# Reworking a minibinder against UPF0102 protein A3H86_03655

The target is UPF0102 protein A3H86_03655 from Candidatus Roizmanbacteria, or possibly one domain of it.

Target sequence: MFNRYKVGQLGEDYAKTYLQDKGYRIVAQHHTSQWGELDIVAKKSNKLVFIEVKTRVGLGKGYPFEAVTRTKVRHLMRSIQYFLLKNDYRGYKLSLDVVSVLLNQDYTLKQIKHYETLLPNL

Starting 69-residue minibinder: QDFEEIKIEKDILARMGRIAYIESGDPNPEKAKKAYELASEIYAIEIESEEEVEEYEELLKELYEVVSQ

The predicted pose of the binder on its target:
């Protein structure tokens, strides 16, 4: 039996494995700042990728649309800027990606989708 | 307000909104079409003045109205 924290962690584990299989190197997980948490930060070649992982189980409703607000986007931008201040990735192309993880009722993996979005420099 | 920062915010919000819509699994095709169109309109705005910021804010309010139905 899994609570919400365990389901989220399982989804991130599936996302991490998926990304590694695609040639990404994980450089940070659960990077926390006063603005919130960055789920996964990874790199592939000259691209630094900030990944938001969204996990759902079984017949669960999708990603709640109401959760995408100006405030949450600005906090995400600030979290990314803070990471870049603390870690030298000058010259890298930046991407903000979403990895959607759908689990079966028994918590085995059913589907992963990866949405890639190239960012301008922040 | 820094218009360049608002432009980046708008672009991220519009893209994440379209992804959130795709992943919602909402079966209502009319709602789906309207939400996608509004997000696309938001993405297309060139933020260079307060007028465009107001346009962005109005379209965003409309988008939330649509998706909350």
């Amino acid at each position: 039996m899994f609570n919400r924290y365990k389901v989220g962690q399982l989804g991130e584990d599936y996302a991490k494995t998926y990304l590694q299989d695609k040639g990404y190197r994980i450089v940070a997980q659960h990077h926390t700042s006063q603005w919130g948490e960055l789920d996964i930060v990874a790199k592939k070649s000259n691209k630094l990728v900030f990944i938001e992982v969204k996990t759902r189980v079984g017949l669960g409703k999708g990603y709640p649309f109401e959760a995408v607000t100006r405030t949450k986007v600005r906090h995400l931008m600030r979290s990314i800027q803070y990471f870049l201040l603390k870690n030298d990735y000058r010259g890298y192309k930046l991407s903000l990606d979403v990895v959607s993880v759908l689990l079966n009722q028994d918590y085995t993996l059913k589907q992963i989708k990866h949405y890639e979005t190239l960012l301008p420099n922040l | 307000q820094d218009f360049e920062e608002i432009k980046i915010e708008k672009d991220i919000l519009a893209r994440m909104g379209r992804i959130a819509y795709i992943e919602s699994g909402d079966p209502n095709p009319e709602k789906a079409k309207k939400a996608y169109e509004l997000a696309s309109e938001i993405y297309a705005i060139e933020i260079e003045s307060e007028e465009e910021v107001e346009e962005y804010e109005e379209l965003l309010k409309e988008l939330y109205e649509v998706v909350s139905q």

The binder's first helix lies across the target. Its I8, I12, M16 and I19 meet a largely hydrophobic surface, while its E5, E9 and E23 pair with basic side chains. Its third helix adds contacts around target F65 and R70.

Every structure and change in binding described here is computed, not measured. Each design alters the template, meaning the best design so far, and is compared with it. Changes always refer to binder residues.

## 1. E9R, Y56A, V67L

Binder E9 forms salt bridges with target R70 and R74. Binder Y56 rests against target R70, and binder V67 against target F65. Following these changes, predicted binding is sharply reduced, and no reliable pose emerges. An arginine facing two arginines probably repels them, though the other changes may contribute.

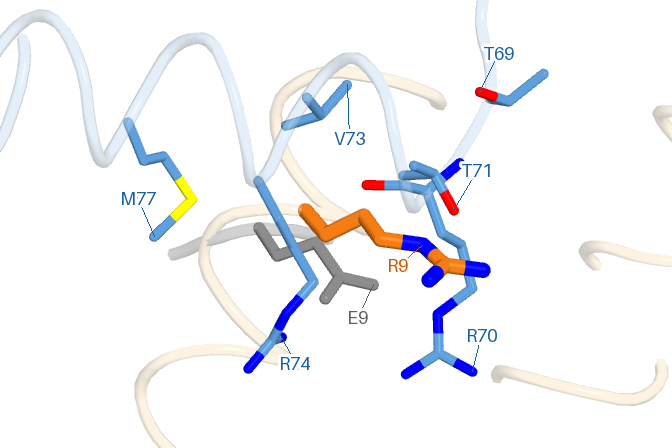
E9R is overlaid on the template's pose near target R70, V73 and R74, with the old side chain gray, the new one orange and target residues blue. The close-ups each come from a single predicted structure, whose polar contacts are dashed; the discussion ignores those that don't recur across predictions.

## 2. E9Q, E23K, E57D

Binder E9 and E57 both pair with target R70. Binder E23 forms salt bridges with target R56 and K113 and hydrogen bonds with target S100 and Y115. The predicted effect is strongly unfavorable for binding, and the binder's placement becomes uncertain. Neutralizing one acid, reversing another and shortening a third plausibly weakens both charged anchors.

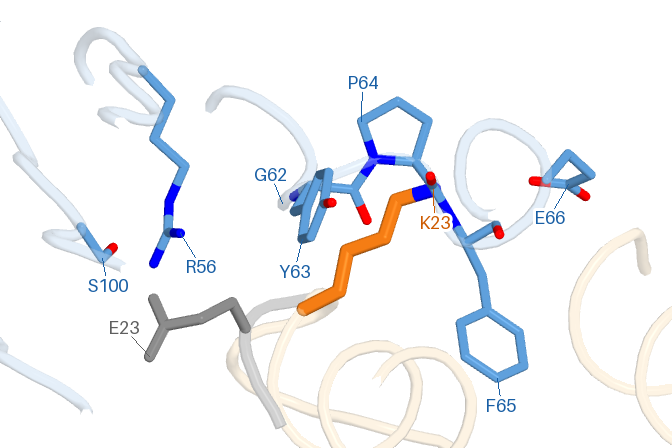
E23K is overlaid on the template's pose near target R56, Y63 and S100.

## 3. E9D, E57K

The same two binder glutamates flank target R70, with E9 also reaching target R74. This variant shows a large predicted loss in affinity, with no dependable pose. Aspartate keeps the charge but may fall short of its partners, while lysine brings positive charge toward target R70.

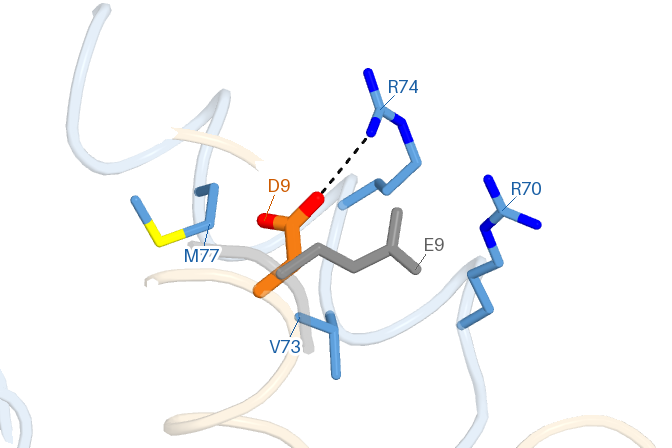
E9D is shown with target R70, V73, R74 and M77.

## 4. A20R, V67R

Binder A20 sits against target Y63 and F65, and binder V67 also touches that phenylalanine. Under these changes, predicted affinity goes down steeply. Binder R67 keeps its contact, but binder R20 now meets target V68 and lies near the like-charged target K72. Farther away, binder E5 loses its salt bridge to target R78. This aromatic patch probably accommodates long, charged side chains poorly.

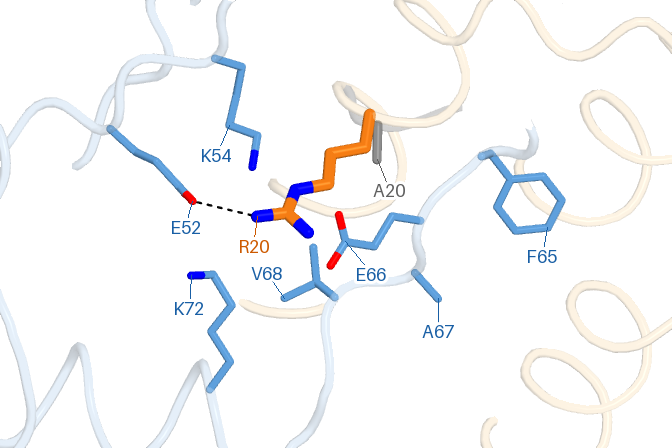
A20R is shown with target K54, F65, V68 and K72.

## 5. E9L, I19V

Binder E9 pairs with target R70 and R74, while binder I19 nestles against target V98 and Y115. With both changes applied, binding is predicted to be greatly reduced, and no convincing complex forms. Leucine cannot make salt bridges, and the smaller valine may fill its hydrophobic site less well.

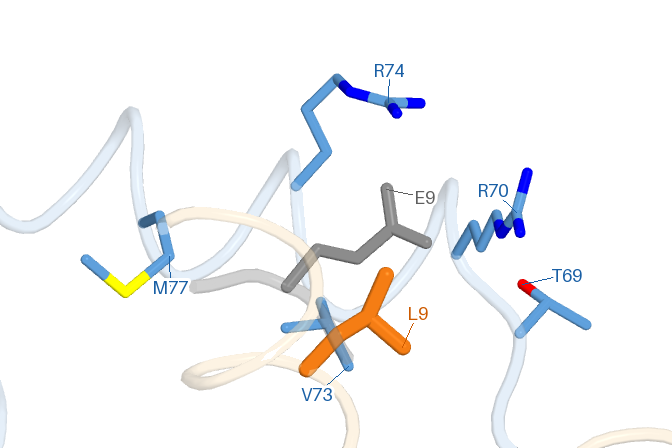
E9L is shown with target R70, V73, R74 and M77.

## 6. G17F, Y21F

Binder G17 only grazes target F65 and V68, and binder Y21 leans on target F65. What happens to predicted binding is that it goes up. Binder F17 packs against both target residues, and binder F21 retains the aromatic contact, although binder E23 loses a backbone hydrogen bond to target R56. The new ring probably covers hydrophobic surface that glycine left open, but the two changes are not tested separately. This design becomes the template.

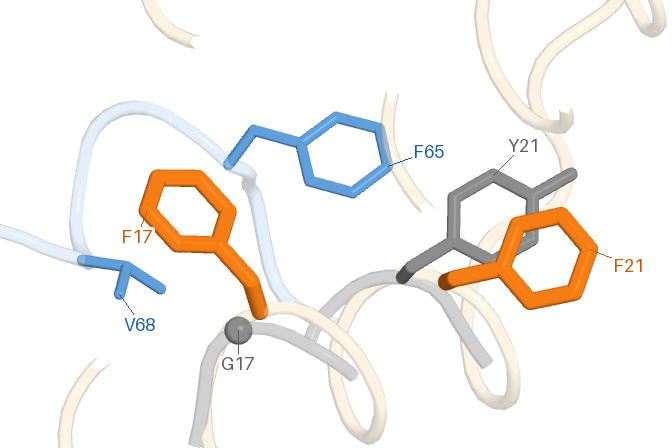
G17F and Y21F are shown with target F65 and V68.

## 7. D11T, A39I

Neither binder D11, in the first helix, nor binder A39, in the second, touches the target consistently. Following these changes, predicted binding is enhanced. The new residues make no lasting contact either, so the interface does not explain the gain. Both changes carry forward.

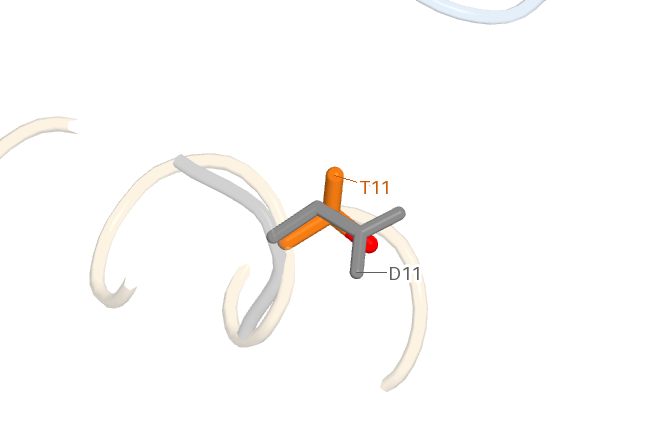
D11T is shown with no target residue close enough to draw.

## 8. T11D, F17G, F21Y

These changes restore three starting residues. Binder T11 has no stable partner, binder F17 touches target F65 and V68, and binder F21 touches target F65. The predicted effect is unfavorable for binding. Binder G17 hardly reaches the patch, binder Y21 makes no consistent contact, and binder I8 slips off target P120. This supports the value of the phenylalanine pair, though position 11 changes too. The template stays.

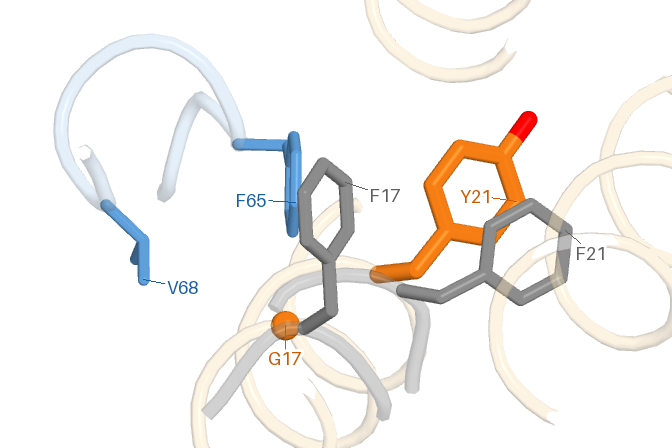
F17G and F21Y are shown with target F65 and V68.

## 9. I6K, Y64R

Binder I6 brushes target R70, and binder Y64 hydrogen bonds to the backbone of target V68. The variant shows a large predicted loss in affinity. Binder K6 lies close to target R70, binder R64 finds no regular partner, and binder Y56 loses its hold on that arginine. Repulsion and the missing hydrogen bond are both plausible causes.

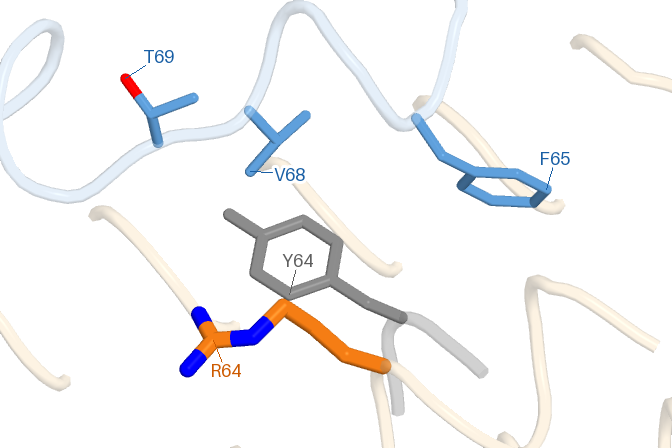
Y64R is shown with target F65, V68 and T69.

## 10. Y56Q, V67L

Binder Y56 lies against target R70, and binder V67 against target F65. Under these changes, predicted affinity drops heavily. Binder L67 keeps its contact, but binder Q56 makes none that lasts. Binder L60 also leaves target R70, and binder Y64 loses its hydrogen bond. The tyrosine ring may help seat the third helix, although the bulkier leucine could also displace it.

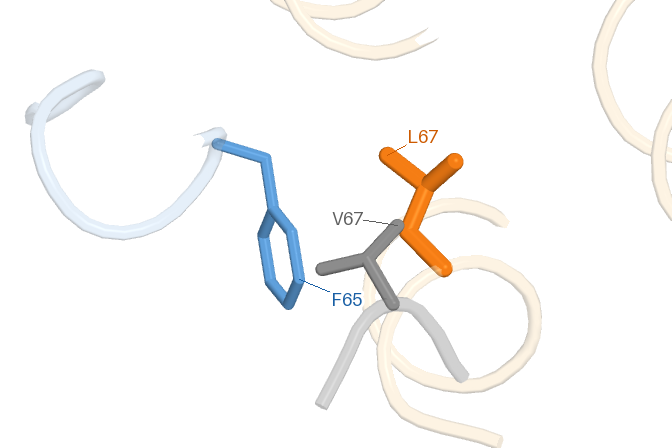
V67L is shown with target F65.

## 11. Q1M, M16L, Y36F

Binder Q1 and Y36 have no regular target partners. Binder M16 touches target L76 and makes a backbone hydrogen bond with target Y63. With these changes applied, predicted binding is enhanced. Binder M1 and F36 remain out of steady contact, and binder L16 only skims target residues including V73, L76 and L96. New packing appears between binder T11 and target P120, and between binder S24 and target F65. The helix may settle better, but no single change can be credited. This becomes the template.

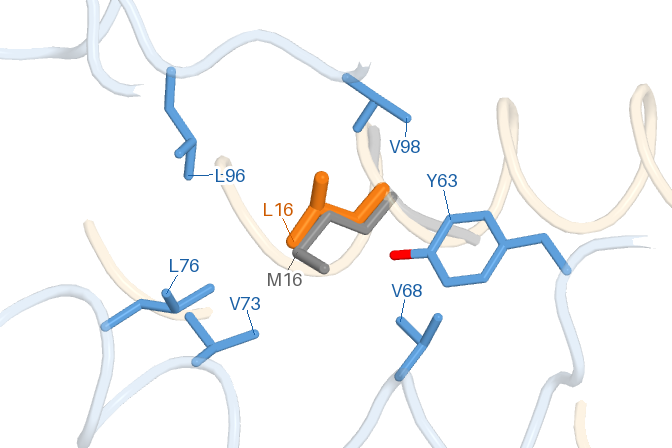
M16L is shown with target Y63, V68, V73, L76, L96 and V98.

## 12. A20P, E23D, L60F

Binder A20 touches target Y63 and F65, binder E23 pairs with target R56 and K113, and binder L60 rests on target R70. Predicted binding goes down sharply, leaving no trustworthy pose. Proline tends to disrupt helices, aspartate may not span the polar network, and phenylalanine may crowd the arginine.

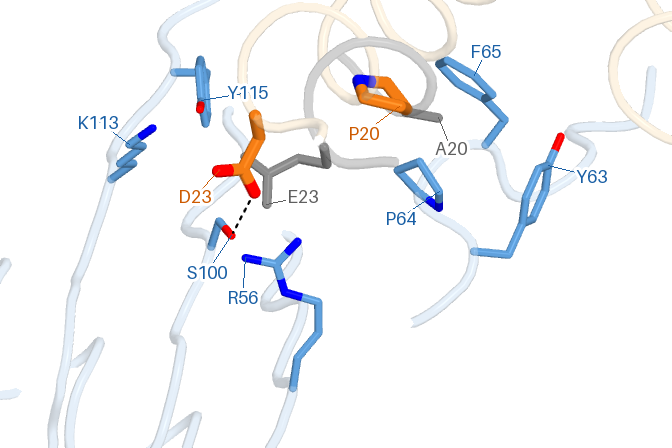
E23D and A20P are shown with target R56, Y63, F65, S100, K113 and Y115.

## 13. L13W, Y56R

Binder L13 fits against target T69, R70 and V73, while binder Y56 supports target R70. Following these changes, predicted binding is severely reduced, and the binder cannot be placed reliably. Tryptophan may be too large here, and arginine replaces a supporting ring with a like charge.

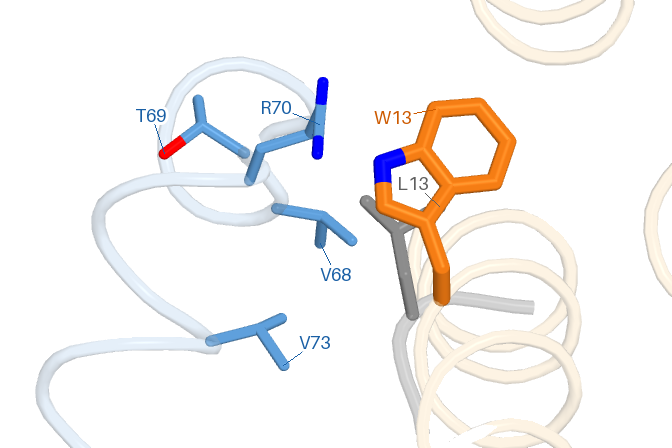
L13W is overlaid on the template's pose near target V68, T69, R70 and V73.

## 14. E9Y, F21R, E23M

Binder E9 and E23 hold salt bridges at separate basic patches, and binder F21 contacts target F65. The predicted effect is highly unfavorable for binding, with no well-defined pose. Losing both acids and an aromatic contact probably removes too much support.

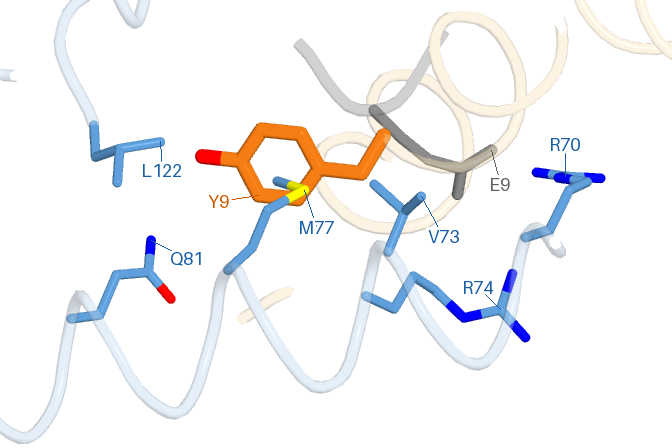
E9Y is overlaid on the template's pose near target R70, V73, R74 and M77.

## 15. E9W, I19F

Besides its salt bridges, binder E9 touches target V73 and M77. Binder I19 meets target Y63, V98 and Y115. This variant shows a major predicted loss in affinity, and its pose is unresolved. Tryptophan cannot replace the charge pairing, and either ring may overfill its site.

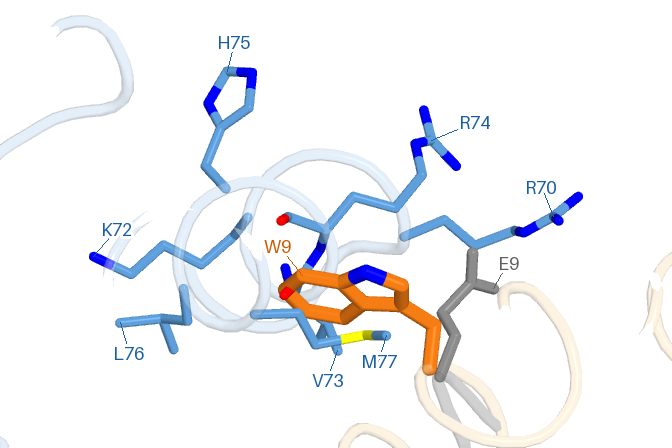
E9W is overlaid on the template's pose near target R70, V73, R74 and M77.

## 16. E9Y, L13E, I19K

Binder E9 pairs with target R70 and R74, binder L13 covers target V73, and binder I19 covers target V98. Under these changes, predicted affinity falls steeply, with no credible pose. An acid at position 13 does not rescue the design, perhaps because both new charges land on hydrophobic surface.

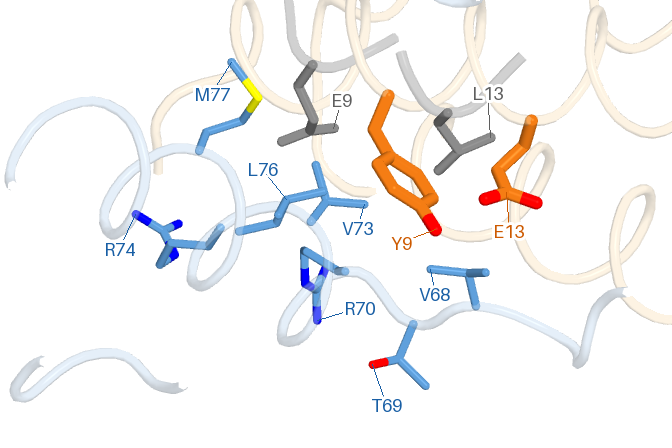
E9Y and L13E are shown with target T69, R70, V73 and R74.

## The resulting design

Design 11 is the best overall, carrying Q1M, D11T, M16L, G17F, Y21F, Y36F and A39I. Its modelled interface is confident, and its predicted binding is far better than the starting design's.

Final sequence: MDFEEIKIEKTILARLFRIAFIESGDPNPEKAKKAFELISEIYAIEIESEEEVEEYEELLKELYEVVSQ

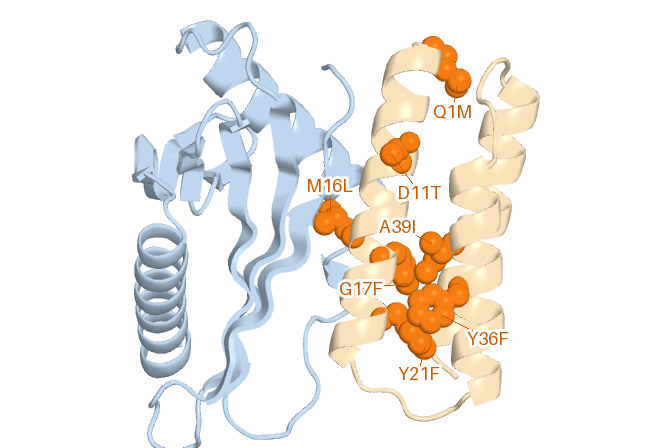
The final complex shows the target in pale blue, the binder in pale orange and side chains that differ from the start as orange spheres.

## What this target wants

The predictions favor glutamate at binder positions 9 and 57, facing the target's R70 and R74 patch, and at 23, facing target R56 and K113. Every design replacing one of these fares far worse, though always with other changes present.

Between these anchors, the models favor aliphatic side chains at binder positions 8, 12, 13, 16 and 19. Around target F65 and V68, they favor phenylalanine at binder positions 17 and 21, with a small alanine at 20. On the third helix, they favor keeping Y56 and L60 against target R70, Y64 at the target backbone, and V67 against target F65.

The predictions argue against positive charge near target R70 or K72, shortened or neutralized acidic anchors, charges or large rings at binder positions 13 and 19, and proline within the binding helix.